Interviewer: The target is a HEPN domain-containing protein from Cyanophyceae: MDTYHRQCQLGASRRRLEDALKLHEQKRWTGAIYLGGYAVECALKSLICYEQGKNHFKETTVFQKIQGARLHNLTNLLNELKYIEKSIQLDRSGIYKAAWKLVSSMWDNDELRYSDKLGDEEDSEKFIAAVKILHTFFLARQNEAS

The starting binder is an antibody Fv: VH: QVQLLESGAELARPGASVKLSCKASGYDIADYRMQWVRQRPGQGLEWIGAIYAKRGDIRYSQKFKGKATLTADTSSSTASMQLSSLASEDSAVYYCARLPSLKHYWGQGTSVTVSS VL: DIQMTQSPSSLSASLGGKVTITCKANQDIGLLVAWYQHKPGKGPRLLIYYTRLLQSGISSRFSGSGSGRDYSFSISNLEPEDAATYYCLQDENKIKTFGGGTKLEIK

Modelled complex:
């Protein structure tokens, strides 16, 4: 099946979260953070499809607007979901805003992919907890359970 | 199987220094941050600092900068804390611990008594 | 360092009741607030992490909430086993600060 299909993105989001948890269990802290960020990316791409009524991410206006590697920038993706972005900022608990800040600031694909000096147990724990919070939030906004 | 075994009780005079040790078994101390916490009589828990030996990353509570010095020897699986310029306020039970972890481990505590 | 002011320092409550304990930071902090239970002769036990997430194996009678500077922790349907001292812990930039603790007695 085409990897840009919404259901492929949604399934990938769930699998990357599971992968991050397994890597954390194996003390692969940097790898857990790396794959955990993709859980959020895939959930956002799926949510963009849902919001635009498209079955395929390539059919979204976001795909035509954001070029290449910028599709891996989580902030670029969230900026295309203005109602969701506003909901995060206005939520009185503050927990989604804090989780977003942690994930978006810590997830840097180049450093995570090639460096062996990033992340420890605490970083991986905090990152995964924030990813779980965001994953639940983004899936709920498209009528899915985590 | 993870155990943190702390060194024995210390009796010291004001102005002296002591070195407390924490021997870890069941895991490699290089892989995890070791925390130090104290509890003065009738008081709550106070975080002192932590060391992540793998990267030489040492953090202190502002209150304990200059008071505590944290080290680790990964070959002997031992973390240590030196307390300097001891005063009566430093009389407490001192713990090594792994925090915050889904499985958290605490040493049995080391009593330090400072009296003249 | 961030300071955490925990209140009350002690309280008594009846079986089946509800209590709420608060911690106030001296500046805005993120989601990294935890709540621990500490009983004599035992190590502290993690109950709530990241402000409101329940640790595995912990009863849903325990709950947490908060944002910015103000965080709270509640125990509902109090049981005799809930008698303990409770601590908040904040964990920004790997610098940790405990609140002063709250001793809970059950009548």
């Amino acid at each position: 099946m085409d990897t840009y299909h919404r259901q492929c993105q949604l399934g990938a989001s769930r699998r990357r979260l599971e992968d991050a948890l397994k890597l954390h269990e194996q003390k692969r802290w940097t790898g857990a953070i790396y794959l955990g960020g993709y859980a959020v990316e895939c959930a956002l791409k799926s949510l963009i499809c849902y919001e635009q009524g498209k079955n395929h991410f390539k059919e979204t206006t976001v795909f035509q607007k954001i070029q290449g590697a910028r599709l891996h920038n989580l902030t670029n993706l969230l900026n295309e979901l203005k109602y969701i972005e506003k909901s995060i900022q206005l939520d009185r608990s503050g927990i989604y805003k804090a989780a977003w800040k942690l994930v978006s600031s810590m997830w840097d694909n180049d450093e995570l992919r090639y460096s062996d000096k990033l992340g420890d147990e605490e970083d991986s724990e905090k990152f995964i907890a924030a990813v779980k919070i965001l994953h639940t939030f983004f899936l709920a906004r498209q009528n899915e359970a985590s | 199987q993870v155990q943190l075994l702390e060194s024995g009780a210390e009796l010291a005079r004001p102005g002296a220094s002591v070195k407390l040790s924490c021997k870890a078994s069941g895991y490699d101390i290089a892989d995890y941050r070791m925390q130090w916490v104290r509890q003065r009589p009738g008081q709550g828990l106070e975080w002192i600092g932590a060391i992540y030996a793998k990267r030489g990353d040492i953090r202190y509570s502002q209150k304990f900068k200059g008071k505590a010095t944290l080290t680790a020897d990964t070959s002997s699986s031992t973390a240590s804390m030196q307390l300097s310029s001891l005063a009566s306020e430093d009389s407490a039970v001192y713990y090594c611990a792994r925090l915050p972890s889904l499985k958290h481990y605490w040493g049995q505590g080391t009593s330090v008594t400072v009296s003249s | 360092d961030i300071q955490m002011t925990q209140s009350p320092s002690s309280l008594s409550a009846s079986l089946g009741g509800k209590v709420t304990i608060t911690c106030k930071a001296n500046q805005d902090i993120g989601l990294l607030v935890a709540w621990y239970q500490h009983k004599p002769g035992k190590g502290p036990r993690l109950l709530i992490y990241y402000t409101r997430l329940l640790q595995s194996g912990i009863s849903s009678r325990f709950s947490g909430s908060g944002s910015g500077r103000d965080y709270s922790f509640s125990i509902s349907n109090l049981e005799p086993e809930d008698a303990a001292t409770y601590y908040c812990l904040q964990d920004e930039n790997k610098i940790k600060t405990f609140g002063g603790g709250t001793k809970l007695e059950i009548k």

Where do they meet?

Designer: On target helices and an adjoining loop. The site includes acidic D120, E121, E122, D123 and E125, basic K27 and K126, and a nonpolar patch around I95. Binder residues carry HC or LC, for heavy or light chain, and each chain is numbered sequentially. All structures and effects on binding are computed, not measured.

Interviewer: What does HC R98K do?

Designer: It is predicted to be harmless. Lysine keeps this CDR-H3 position's salt bridge to target E121, so either positive side chain seems adequate. The starting design remains our reference, which only an improvement replaces.

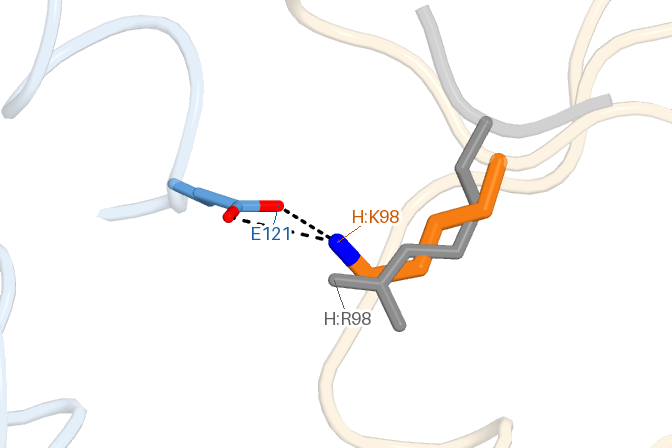
HC R98K beside target E121, with the old side chain gray, the new one orange and target residues blue. The close-ups each come from a single predicted structure, whose polar contacts are dashed; the discussion ignores those that don't recur across predictions.

Interviewer: And LC R52W, in CDR-L2?

Designer: Predicted binding stays about level. Tryptophan still rests against target I95 but gives up arginine's hydrogen bond to Y96, which appears dispensable.

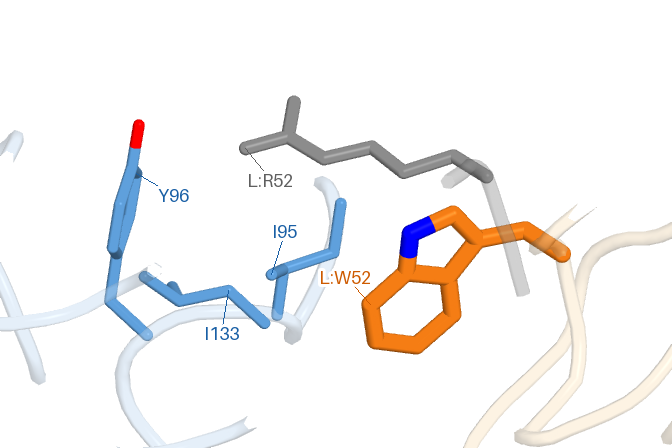
LC R52W with target I95, Y96 and I133.

Interviewer: What about HC D31H, in CDR-H1?

Designer: It is computed to be neutral. The salt bridge to target K27 disappears and histidine only grazes W29, suggesting that this charge pair contributes little.

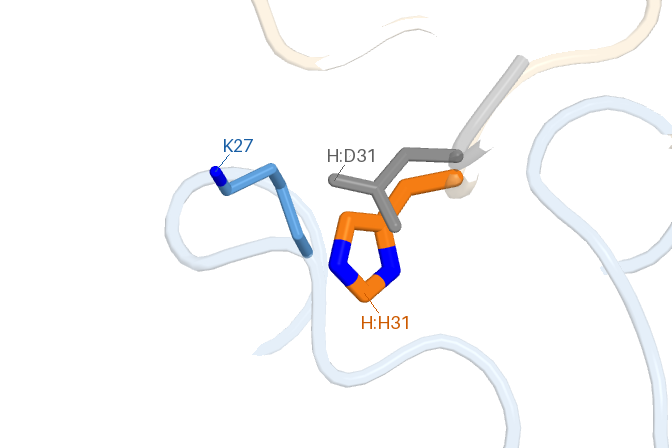
HC D31H with target K27.

Interviewer: Suppose HC R33Y/L99R comes with LC R52V/K96Y?

Designer: That is a large predicted loss, and the antibody cannot be placed reliably. In the reference, HC R33 pairs with target D120 and E122, and LC K96 with E122. Removing both charges may be costly, but no single change can be blamed.

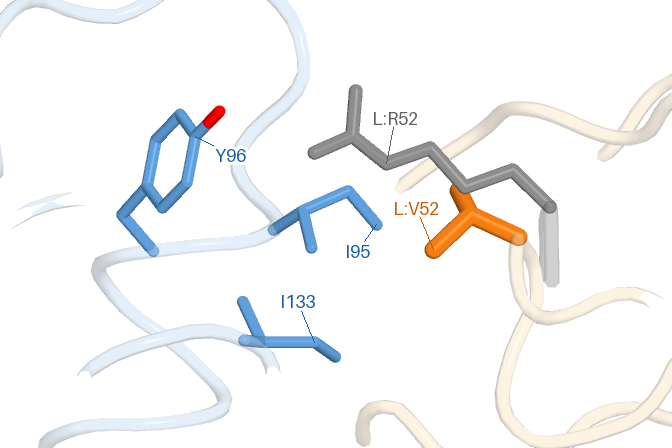
LC R52V with target I95, Y96 and I133.

Interviewer: And HC R33G alone?

Designer: The modelled interaction holds about steady. Glycine abandons the CDR-H1 arginine's salt bridges, but HC Y52 now hydrogen-bonds to target E122 and HC R55 lies against D120, so neighbors may compensate.

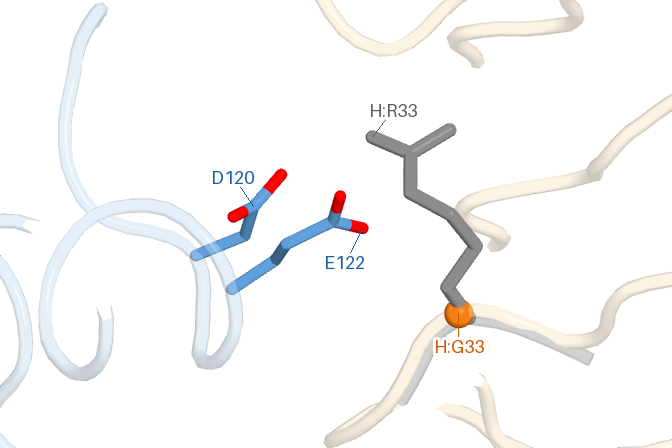
HC R33G with target D120 and E122.

Interviewer: How does HC Y52W fare?

Designer: It makes little predicted difference. The larger CDR-H2 ring reaches target G119 as well as D120, with no evident benefit. The reference is still the starting design.

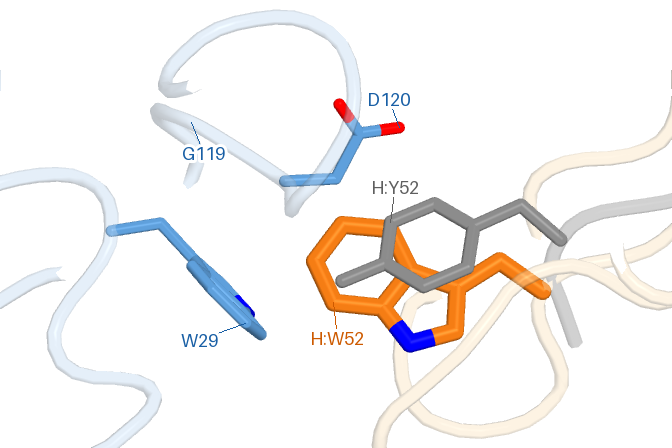
HC Y52W with target W29, G119 and D120.

Interviewer: What happens with HC S101A, in CDR-H3?

Designer: The modelled interaction gets stronger, making this mutant the reference. Serine only brushes target E125, whereas alanine hydrogen-bonds to it through the backbone. LC Y50 also gains a hydrogen bond and packing there. Dropping the hydroxyl may let both loops settle around the glutamate.

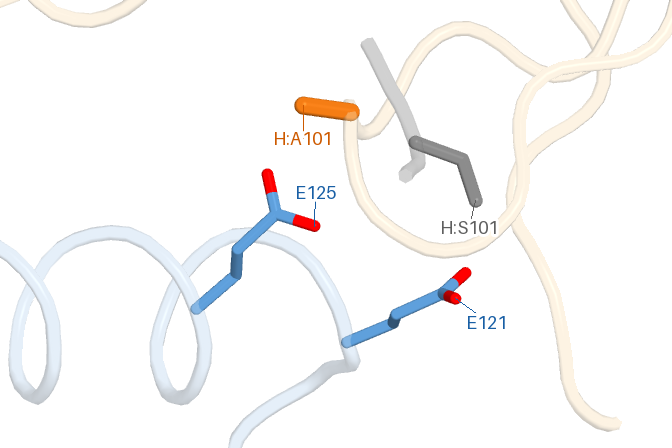
HC S101A with target E121 and E125.

Interviewer: And HC Y32H, in CDR-H1?

Designer: It is computed to be favorable and is kept. Tyrosine lies against target K27, W29 and E121. The smaller histidine retains W29 and hydrogen-bonds to E121, plausibly a better match for that carboxylate.

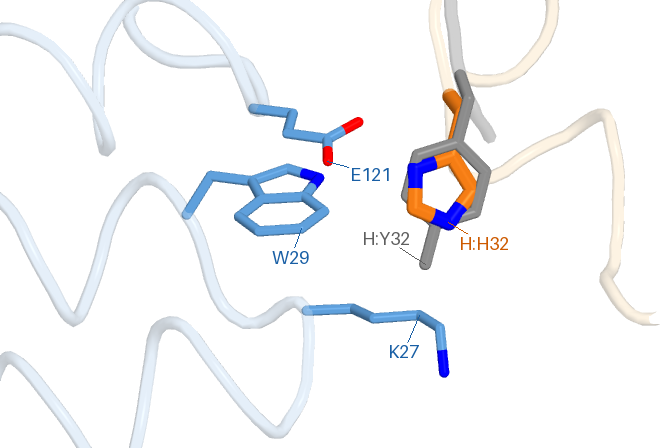
HC Y32H with target K27, W29 and E121.

Interviewer: What of HC D31H/Y52F/R55F/L102F?

Designer: This mutant is predicted to be very harmful. HC F102 adds packing against target L21, H24 and I128. However, the CDR-H2 phenylalanines lose hydrogen bonds to target W29, T30 and the backbone of D116 and G119, while HC H31 leaves K27. Those losses may outweigh the added packing, though the individual effects are unresolved.

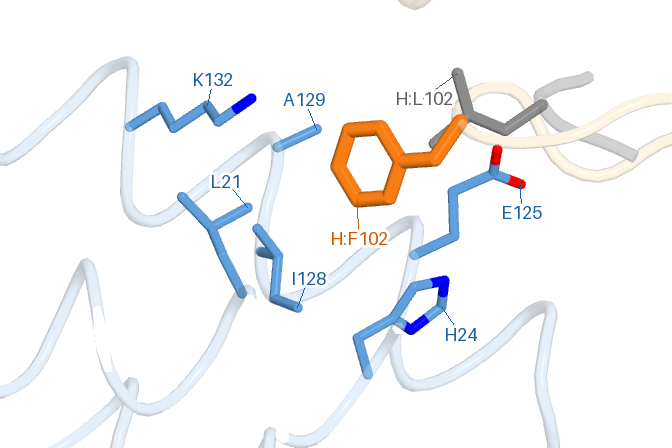
HC L102F with target L21, H24, E125, I128, A129 and K132.

Interviewer: How about LC L31F, in CDR-L1?

Designer: Computed binding is essentially unchanged, so the reference stands. Leucine contacts target I95, while phenylalanine also covers A98, A99, L102, A130 and I133. The contacts don't explain why this good chemical match brings no gain.

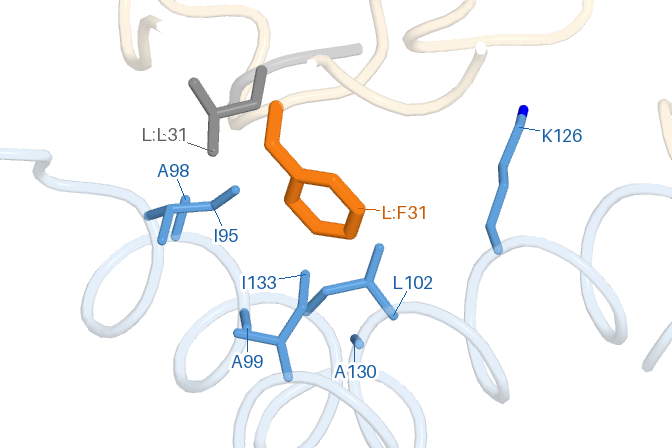
LC L31F with target I95, A98, A99, L102, K126, A130 and I133.

Interviewer: And HC L99F, in CDR-H3?

Designer: The modelled interaction gets weaker. Leucine skims target E122, phenylalanine finds no lasting partner, and LC L32 loses contact with target L102. The ring may disturb nearby loops.

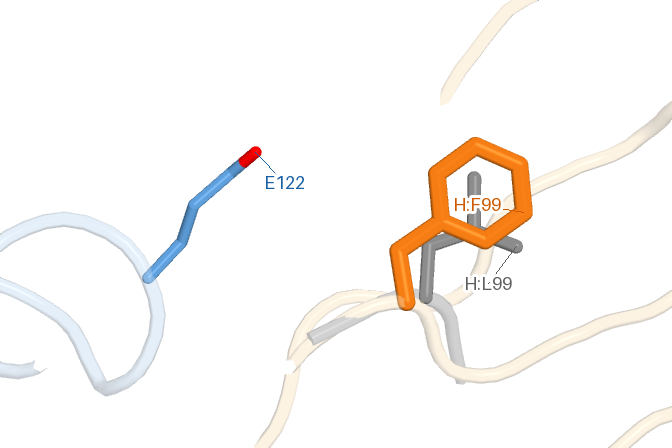
HC L99F with target E122.

Interviewer: What follows from HC P100I with LC L31F/Y50V/K94R?

Designer: It is computed to be strongly unfavorable, with no dependable binding arrangement. In the reference, HC P100 sits against target E121 and E122, LC Y50 engages E125, K126 and A129, and LC K94 pairs with D120 and D123. Since LC L31F is tolerated alone, suspicion falls on the other changes or their combination.

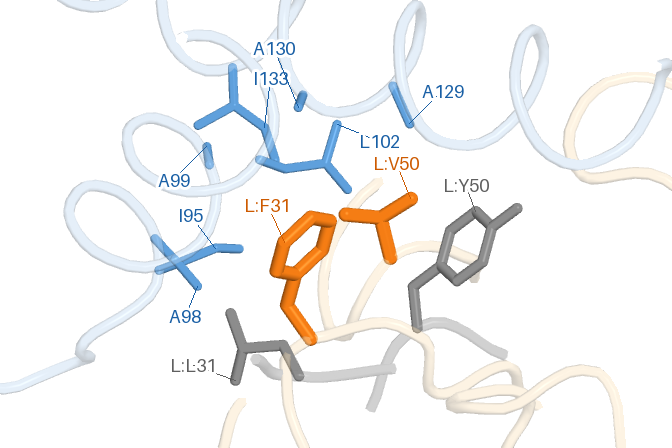
LC L31F/Y50V with target I95, A98, A99, L102, A129, A130 and I133.

Interviewer: And HC K103H with LC L31F/D91L/N93K?

Designer: This is a predicted gain, and all four changes enter the reference. HC H103 hydrogen-bonds to target E25, where lysine merely grazed E121. LC F31 covers the nonpolar patch again. In CDR-L3, LC L91 gives up a salt bridge to target K126 but removes a negative charge near E122, possibly easing repulsion, while LC K93 scarcely reaches E122. Elsewhere, LC D28 gains a salt bridge to target K101. Credit belongs to the set.

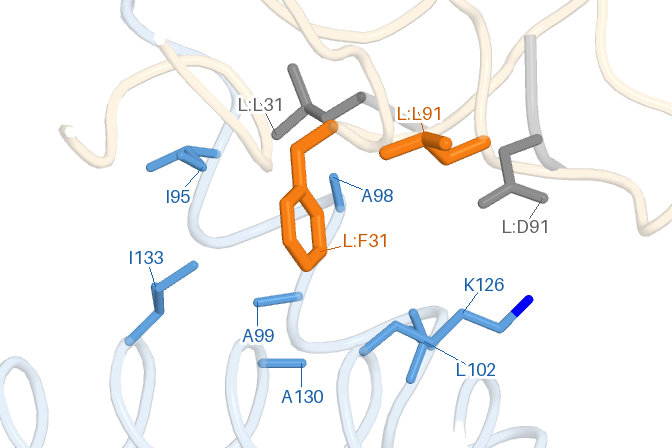
LC L31F/D91L with target I95, A98, A99, L102, K126, A130 and I133.

Interviewer: What about HC D31T/R55I with LC Y50L/K94N?

Designer: The modelled interaction gets much weaker. HC T31 loses the salt bridge to target K27, and LC N94 those to D120 and D123. HC I55 and LC L50 cannot make their predecessors' hydrogen bonds to the G119 backbone and E125. The HC A101 bond to E125 goes too. Together, these polar losses probably explain the drop.

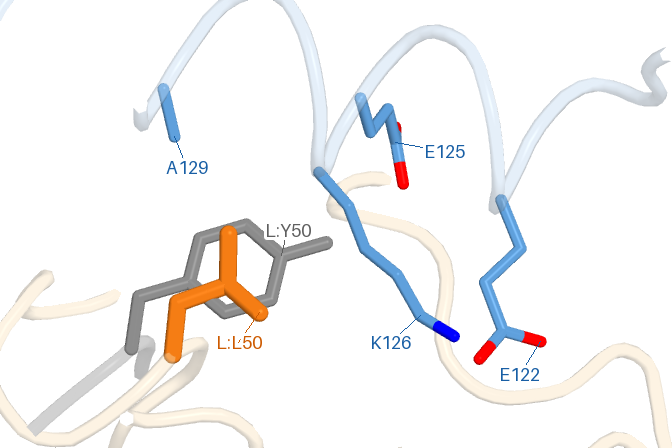
LC Y50L with target E122, E125, K126 and A129.

Interviewer: And LC R52K?

Designer: It is predicted to be harmful. Both side chains are positive and lie against target I95, and uncharged tryptophan is tolerated here in the starting design. The contacts offer no clear reason.

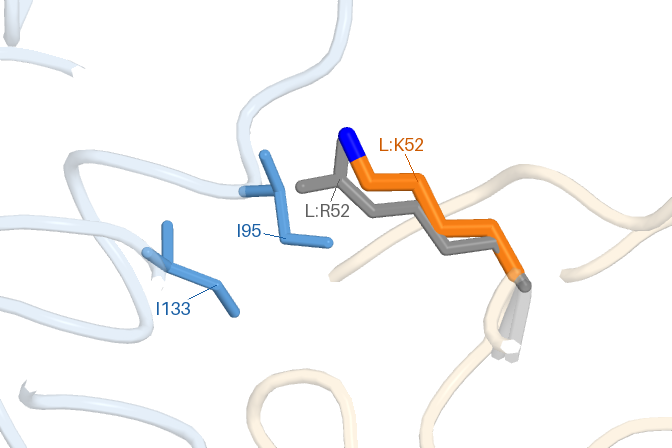
LC R52K with target I95 and I133.

Interviewer: Which design comes out best overall?

Designer: The one carrying HC Y32H/S101A/K103H and LC L31F/D91L/N93K, a large predicted gain over the start with a confidently modelled interface: VH: QVQLLESGAELARPGASVKLSCKASGYDIADHRMQWVRQRPGQGLEWIGAIYAKRGDIRYSQKFKGKATLTADTSSSTASMQLSSLASEDSAVYYCARLPALHHYWGQGTSVTVSS VL: DIQMTQSPSSLSASLGGKVTITCKANQDIGFLVAWYQHKPGKGPRLLIYYTRLLQSGISSRFSGSGSGRDYSFSISNLEPEDAATYYCLQLEKKIKTFGGGTKLEIK

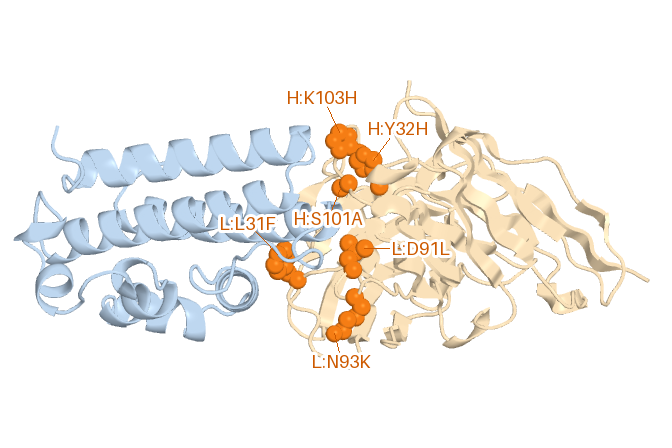
The final complex, with the target pale blue, the binder pale orange and side chains differing from the start as orange spheres.

Interviewer: So what does this target want from a binder?

Designer: The predictions favor positive charges and hydrogen-bond donors along its acidic stretch. That means LC K94 facing D120 and D123, LC K96 facing E122, and arginine or lysine at HC 98 facing E121. The gains traceable to single changes are histidine at HC 32, bonding to E121, and alanine at HC 101, whose backbone joins LC Y50 in holding E125.

They also favor, as a package, histidine at HC 103, phenylalanine at LC 31, leucine at LC 91 and lysine at LC 93. They disfavor phenylalanine at HC 99, lysine at LC 52, and removing several polar contacts together, although some can be spared singly. Covering more surface with a bigger ring brings no predicted gain by itself.